A protein surface that sets greasy side chains beside charged ones poses a chemical problem: a binder has to cover the first kind without stranding the second away from water or a partner. The target here, a CENP-V/GFA domain-containing protein from Alphaproteobacteria, offers such a site, a largely hydrophobic helix with aspartates near one end and an arginine near the other.

The target sequence is: MSDQKIKTGKCACGAVSFKVKAPDTYGACHCKMCRQWCGGLWMGVVCDEIIELNGPVQEWESSKIASRGFCAECGSSVWHKPKQSSNFTFGQGLFDDQQGWTLTREICADDQPDHYALADKGQKAFTGWGTLMAVITGRLPK

The starting minibinder, 86 residues long, is: GLSSKERFELLLSKGKNGRLSSENFIKILDVLEEYAKKHGISSDVIEDIEDFIEDLKERPVDVPVETILYMMEEKKNSPYPINLDD

Predicted complex (target, then binder):
């Protein structure tokens, strides 16, 4: 049963802050752009609603189908937004309360480099094809 | 009969106002799945296509034609390309 709870977070310098409705679940994306963008594994929370978003978020159209938001002051990666979805995905590490989260999915799993792996906790893996089909139709896996 | 590429292009041409119906997008996904099976593409890709087709049947959505074209172009250089050019 998915509970939509109010959650808060901020970027590394604190200039960007947010309040969202979101589940306790997150995914990890292995694609090259996500790895380049955040310097590691992008762990994202698909949020049901942005209640508040304050501070200097700068937007970058990272592809024809999605944009990314980052803090203009510290560079923290804040959100990813497919154009076809109403949902923003916020970086899991930005959330104030780091307890109670569940990794449910790995995205672009066939793009994963061979030098790391996430522990198997029963999460579902999707190929880059599966991921891209979901993105272009607005069906972000939660 | 029509080649996979010709079938893909015909189905895309059924878009209206730059958007393709869920029904016609499902037919495009069938073309991609057939290609993947014929050319021995990863079973994980085939399963993702099949799962996605079932999701679209339950929750239809129109898709911008330009995003379908972006998907095909982006995936030409992937580990499991589906390249309909002969």

All structures and effects on binding below are a prediction model's guesses, presumably reasonable but not measured.

At the start, the binder lays its third and fourth helices against the target helix bearing Trp129, Leu132, Met133, Ile136 and Thr137. Each new design makes one substitution in the working design, the best so far, and is compared with it.

Modeling suggests that, upon Tyr80→Asn, the binder gains affinity. In the loop after the fourth helix, tyrosine rests against the target's Asp110 while its backbone hydrogen-bonds to Trp129. Asparagine keeps that backbone bond and adds a hydrogen bond to Asp110, so a small amide appears to suit the carboxylate better than a ring does. Asn80 joins the working design.

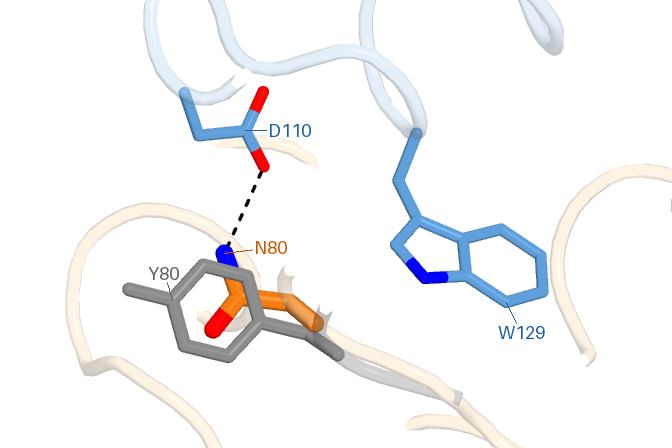
Tyr80→Asn beside Asp110 and Trp129, with the old side chain gray, the new one orange and target residues blue. The close-ups each come from a single predicted structure, whose polar contacts are dashed; the text follows the consensus of the predictions, so the two can differ.

For the Asn80→Lys design, the predicted strength of binding shrinks sharply. Lysine might seem a natural partner for the target's Asp110, but it only grazes that residue and Trp129, and both hydrogen bonds disappear. An opposite charge is probably of little use when the side chain cannot place it well.

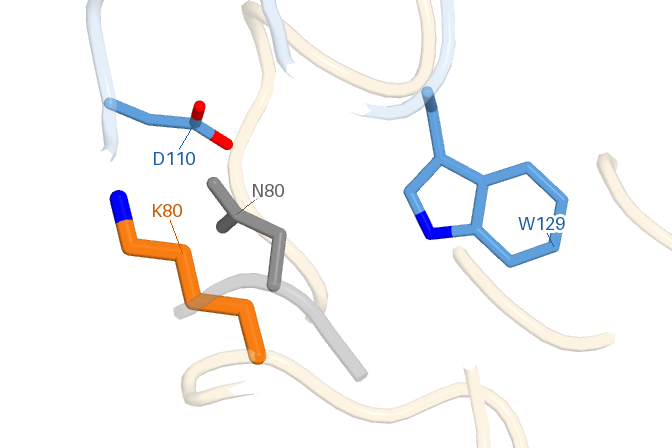
Asn80→Lys beside the target's Asp110 and Trp129.

Relative to the working design, Asn77→Gly leaves the modeled association essentially unaltered. Neither residue at this loop position makes lasting contact with the target. A salt bridge appears elsewhere, between binder Asp51 and target Lys124, without evident benefit, and Asn77 stays.

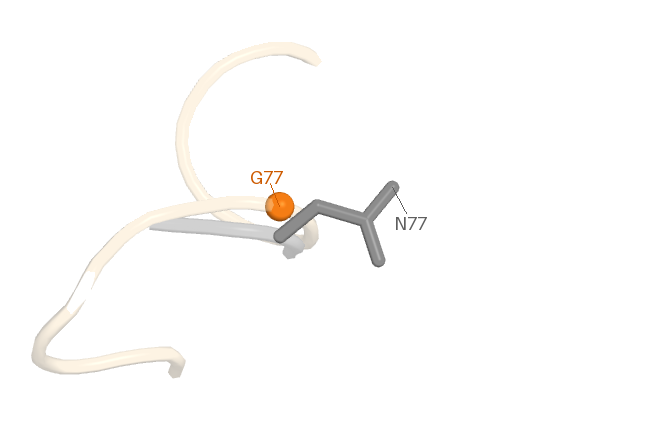
Asn77→Gly, with no target residue near enough to draw.

In the Lys75→Arg design, the bond with the target is predicted to be stronger. Lysine, on the fourth helix, lies against the target's Trp129 and Leu132. Arginine preserves both contacts, adds one with Gly128 and forms a salt bridge with Asp111. Its longer reach and broad charged tip plausibly let it serve the hydrophobic helix and the acidic patch together. Arg75 is carried forward alongside Asn80.

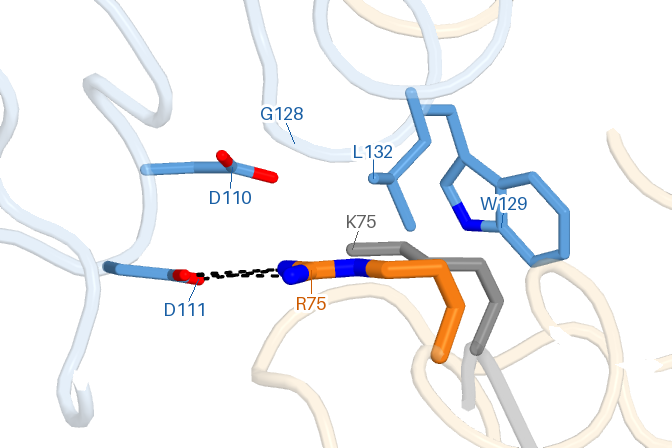
Lys75→Arg among the target's Asp110, Asp111, Gly128, Trp129 and Leu132.

The computed outcome of Tyr70→Glu for engagement of the target is a large loss. From the fourth helix, tyrosine covers the target's Ser63 and Ile65. Glutamate touches Lys64 and Ile65 but makes no salt bridge with the lysine, and the binder's Thr67 loses its own hold on Ile65. A carboxylate is likely a poor replacement for a ring beside this nonpolar residue.

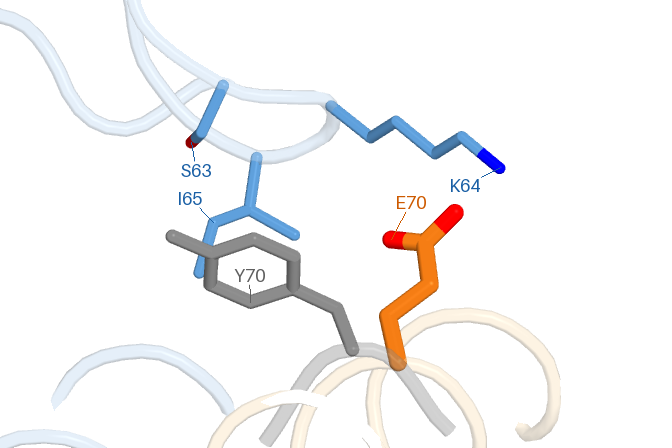
Tyr70→Glu against the target's Ser63, Lys64 and Ile65.

The Pro64→Ile design's expected affinity sinks far below that of the working design. Proline, in the loop leading into the fourth helix, leans on the target's Gln84. The variant cannot be placed reliably on the target, so there are no new contacts to interpret. One possibility is that the loop needs proline's restricted backbone.

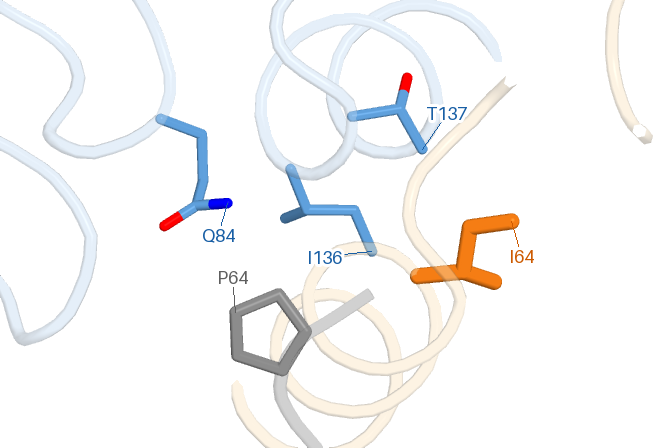
Pro64→Ile laid onto the earlier design's pose, near the target's Gln84, Ile136 and Thr137.

Modeling suggests that, upon Arg75→Trp, the binder loses much of its affinity. Tryptophan still meets the target's Trp129 and Leu132, but the Asp111 salt bridge and the Gly128 contact are gone. Farther away, binder Phe52 and Val61 part from target Thr137. Extra hydrophobic surface apparently cannot repay the missing charge.

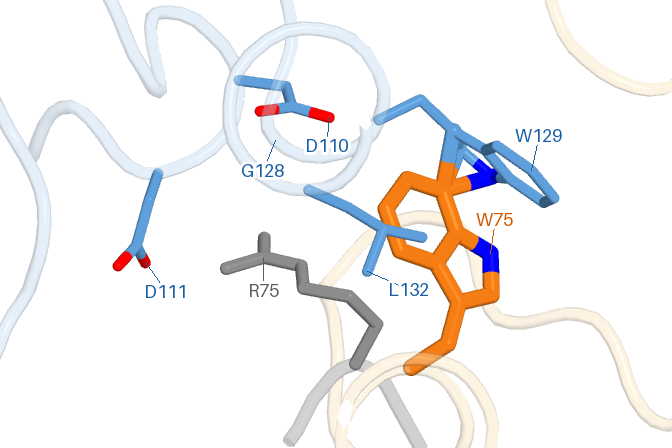
Arg75→Trp among the target's Asp111, Gly128, Trp129 and Leu132.

For the Arg75→Phe design, the computed strength of binding falls steeply. No trustworthy arrangement of the complex emerges, so its contacts cannot explain the result. Chemically, though, a phenyl ring has no way to reproduce arginine's pairing with the target's Asp111.

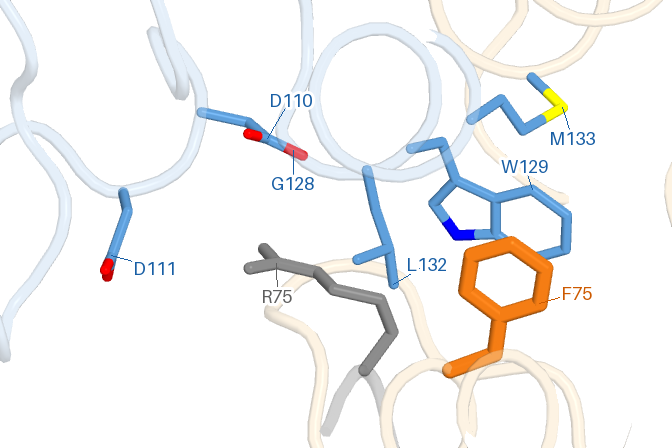
Arg75→Phe near the target's Asp111, Trp129, Leu132 and Met133.

Relative to the working design, Arg75→Gln greatly weakens the predicted association. Glutamine touches the target's Trp129 and hydrogen-bonds to it, but gives up Asp111, Gly128 and Leu132. With polar and aromatic replacements both faring badly, the position seems to want a long, positively charged side chain, and arginine more than lysine.

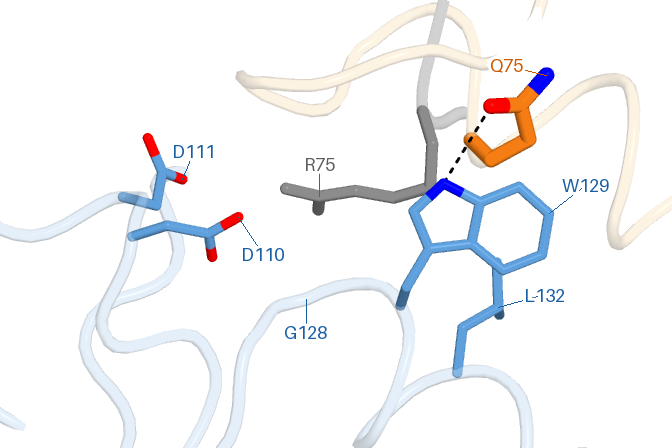
Arg75→Gln among the target's Asp111, Gly128, Trp129 and Leu132.

In the Met71→Glu design, the modeled bond with the target is far weaker. Methionine extends from the fourth helix into the middle of the site, among the target's Trp129, Leu132, Met133 and Ile136. Glutamate keeps Leu132 and Ile136 but trades the other two for Ile65 and Val135. All these neighbors are nonpolar, so its charge probably sheds water with nothing to compensate.

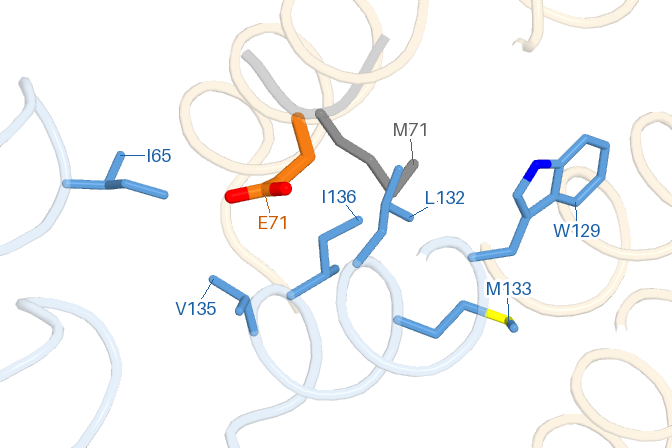
Met71→Glu among the target's Ile65, Trp129, Leu132, Met133, Val135 and Ile136.

The predicted outcome of Asp55→Asn is no appreciable change in engagement. Aspartate, on the third helix, forms a salt bridge with the target's Arg139, whereas asparagine hydrogen-bonds to it through both side chain and backbone. The exchange looks roughly even, and the working design keeps Asp55.

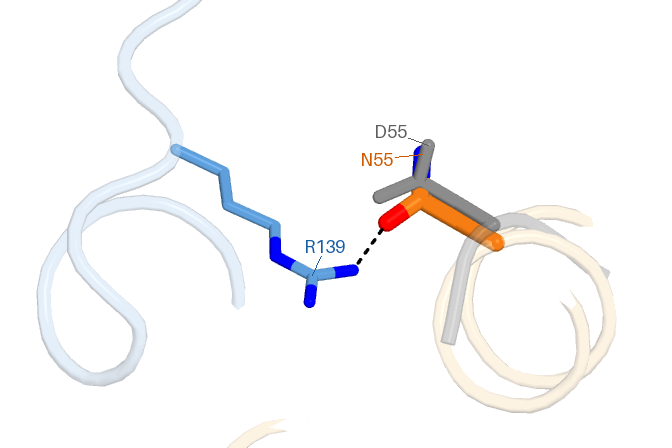
Asp55→Asn beside the target's Arg139.

The Asp44→Ser design's expected affinity stays about level with that of the working design. At this third-helix position, both residues merely brush the target's Thr127, so removing the charge disturbs little. The substitution is not adopted.

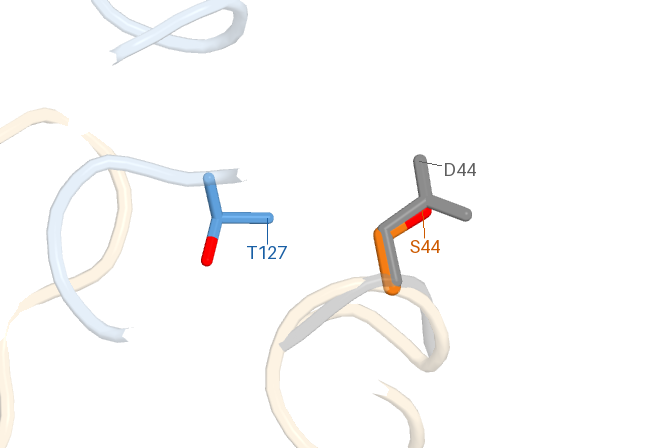
Asp44→Ser near the target's Thr127.

Modeling suggests that, upon Phe52→Asp, the binder suffers a large drop in affinity. From the third helix, phenylalanine spans the target's Met133, Ala134, Thr137 and Arg139. Aspartate only skims the target helix, and the binder's Leu29 and Ile49 also lose contact with Met133. A short, charged side chain probably disrupts this whole hydrophobic cluster.

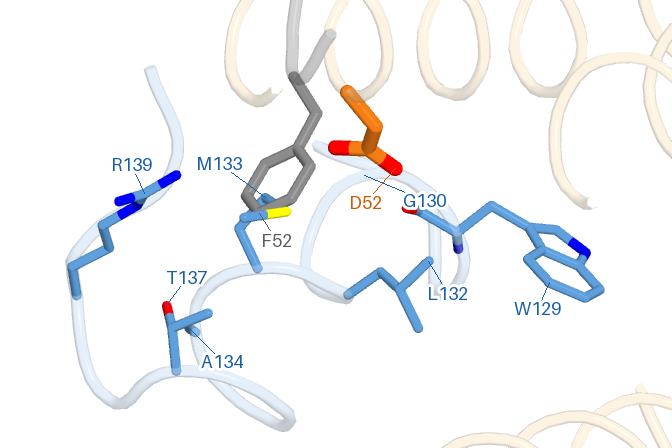
Phe52→Asp facing target residues including Met133, Ala134, Thr137 and Arg139.

For Asn80→Lys, now made with Arg75 in place, the predicted strength of binding shrinks. The hydrogen bonds to the target's Asp110 and Trp129 vanish again, leaving a glancing contact with Trp129. Seeing this in two backgrounds supports the inference that those bonds matter.

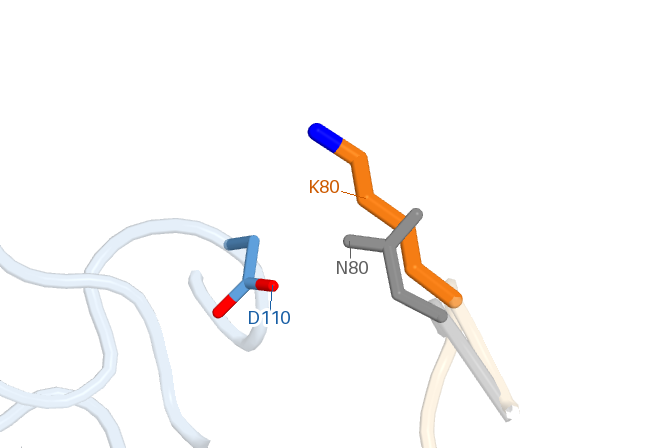
Asn80→Lys near the target's Asp110.

Relative to the working design, Asp44→Thr makes no real difference to the computed association. Threonine, like aspartate and serine, scarcely reaches the target's Thr127, as befits a position on the rim of the interface. Asp44 remains.

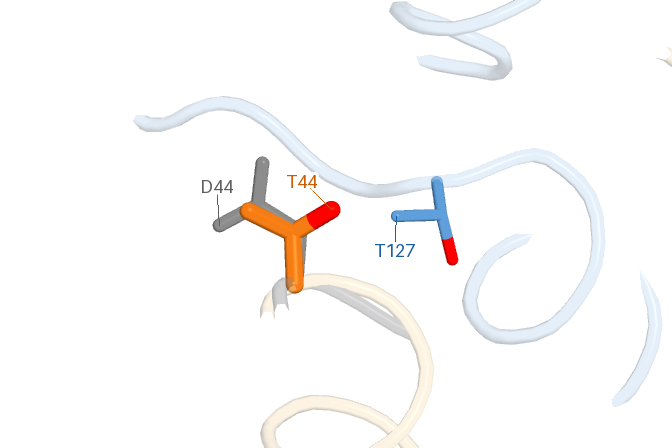
Asp44→Thr near the target's Thr127.

In the Arg59→Gln design, the bond with the target is predicted to be about as strong as before. This loop arginine sits close to the like charge of the target's Arg139 while its backbone hydrogen-bonds to that residue. Glutamine removes the charge and keeps the bond. Any repulsion is presumably mild, perhaps screened by water, and Arg59 is retained.

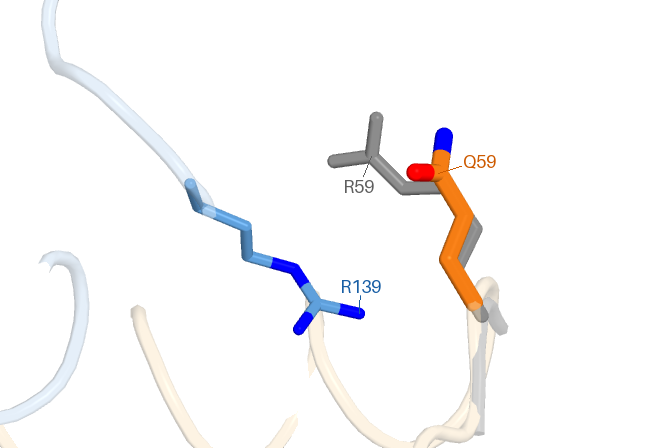
Arg59→Gln beside the target's Arg139.

The modeled outcome of Phe52→Val is essentially unchanged engagement. Of phenylalanine's target partners, valine keeps only Met133, but binder Phe25 now reaches target Ile136, and binder Leu56 reaches Thr137. Set beside the aspartate result, this suggests that nonpolar character matters more here than a large ring. Phe52 stays.

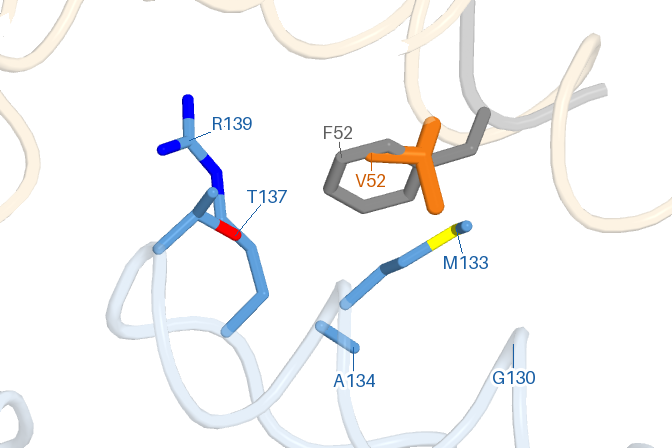
Phe52→Val facing the target's Gly130, Met133, Ala134, Thr137 and Arg139.

The Val61→Asn design's expected affinity remains roughly level with that of the working design. The loop valine rests on the target's Thr137, while asparagine hydrogen-bonds to that residue's backbone and to Arg139. New hydrogen bonds replace ones made with water, which may be why they bring no clear gain, and Val61 is kept.

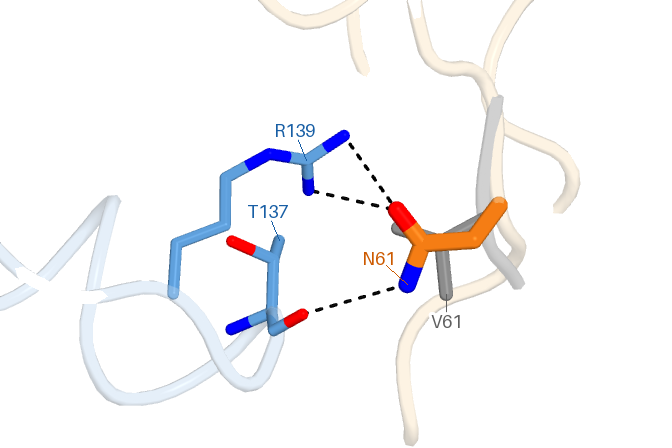
Val61→Asn beside the target's Thr137 and Arg139.

The best design overall carries Tyr80→Asn and Lys75→Arg. It has a confidently modeled interface and is predicted to bind far better than the starting minibinder.

Its sequence is: GLSSKERFELLLSKGKNGRLSSENFIKILDVLEEYAKKHGISSDVIEDIEDFIEDLKERPVDVPVETILYMMEERKNSPNPINLDD

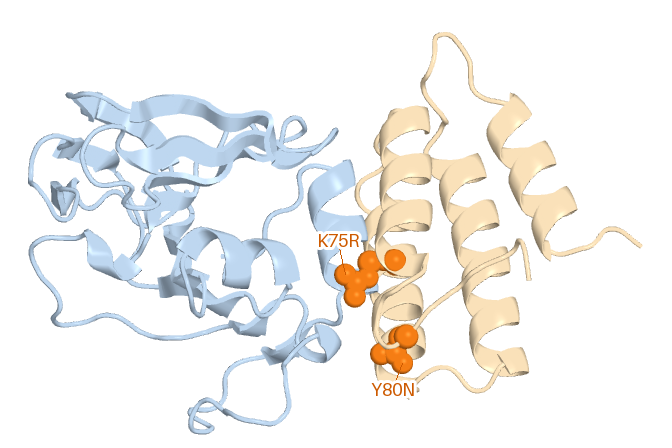
The whole final complex, with the target pale blue, the binder pale orange and the side chains that differ from the start as orange spheres.

The predictions favor a binder with a nonpolar center and well-fitted polar groups facing the target's acidic patch. In the center, binder Met71 lies among Trp129, Leu132, Met133 and Ile136, and position 52 needs a hydrophobic side chain against Met133, with phenylalanine and valine both serving. To one side, the binder's Tyr70 on target Ile65 and its Pro64 on target Gln84 are worth preserving, although each is compared with only one alternative. The predicted gains come at the acidic patch, where binder Arg75 pairs with Asp111 while covering Trp129 and Leu132, and binder Asn80 hydrogen-bonds to Asp110 and Trp129.

Binder positions 44, 55, 59, 61 and 77 accept the substitutions tried without clear gain or loss. What the predictions advise against is an acidic side chain at 52, 70 or 71, an uncharged one at 75, isoleucine at 64, and lysine at 80, however attractive its charge looks on paper.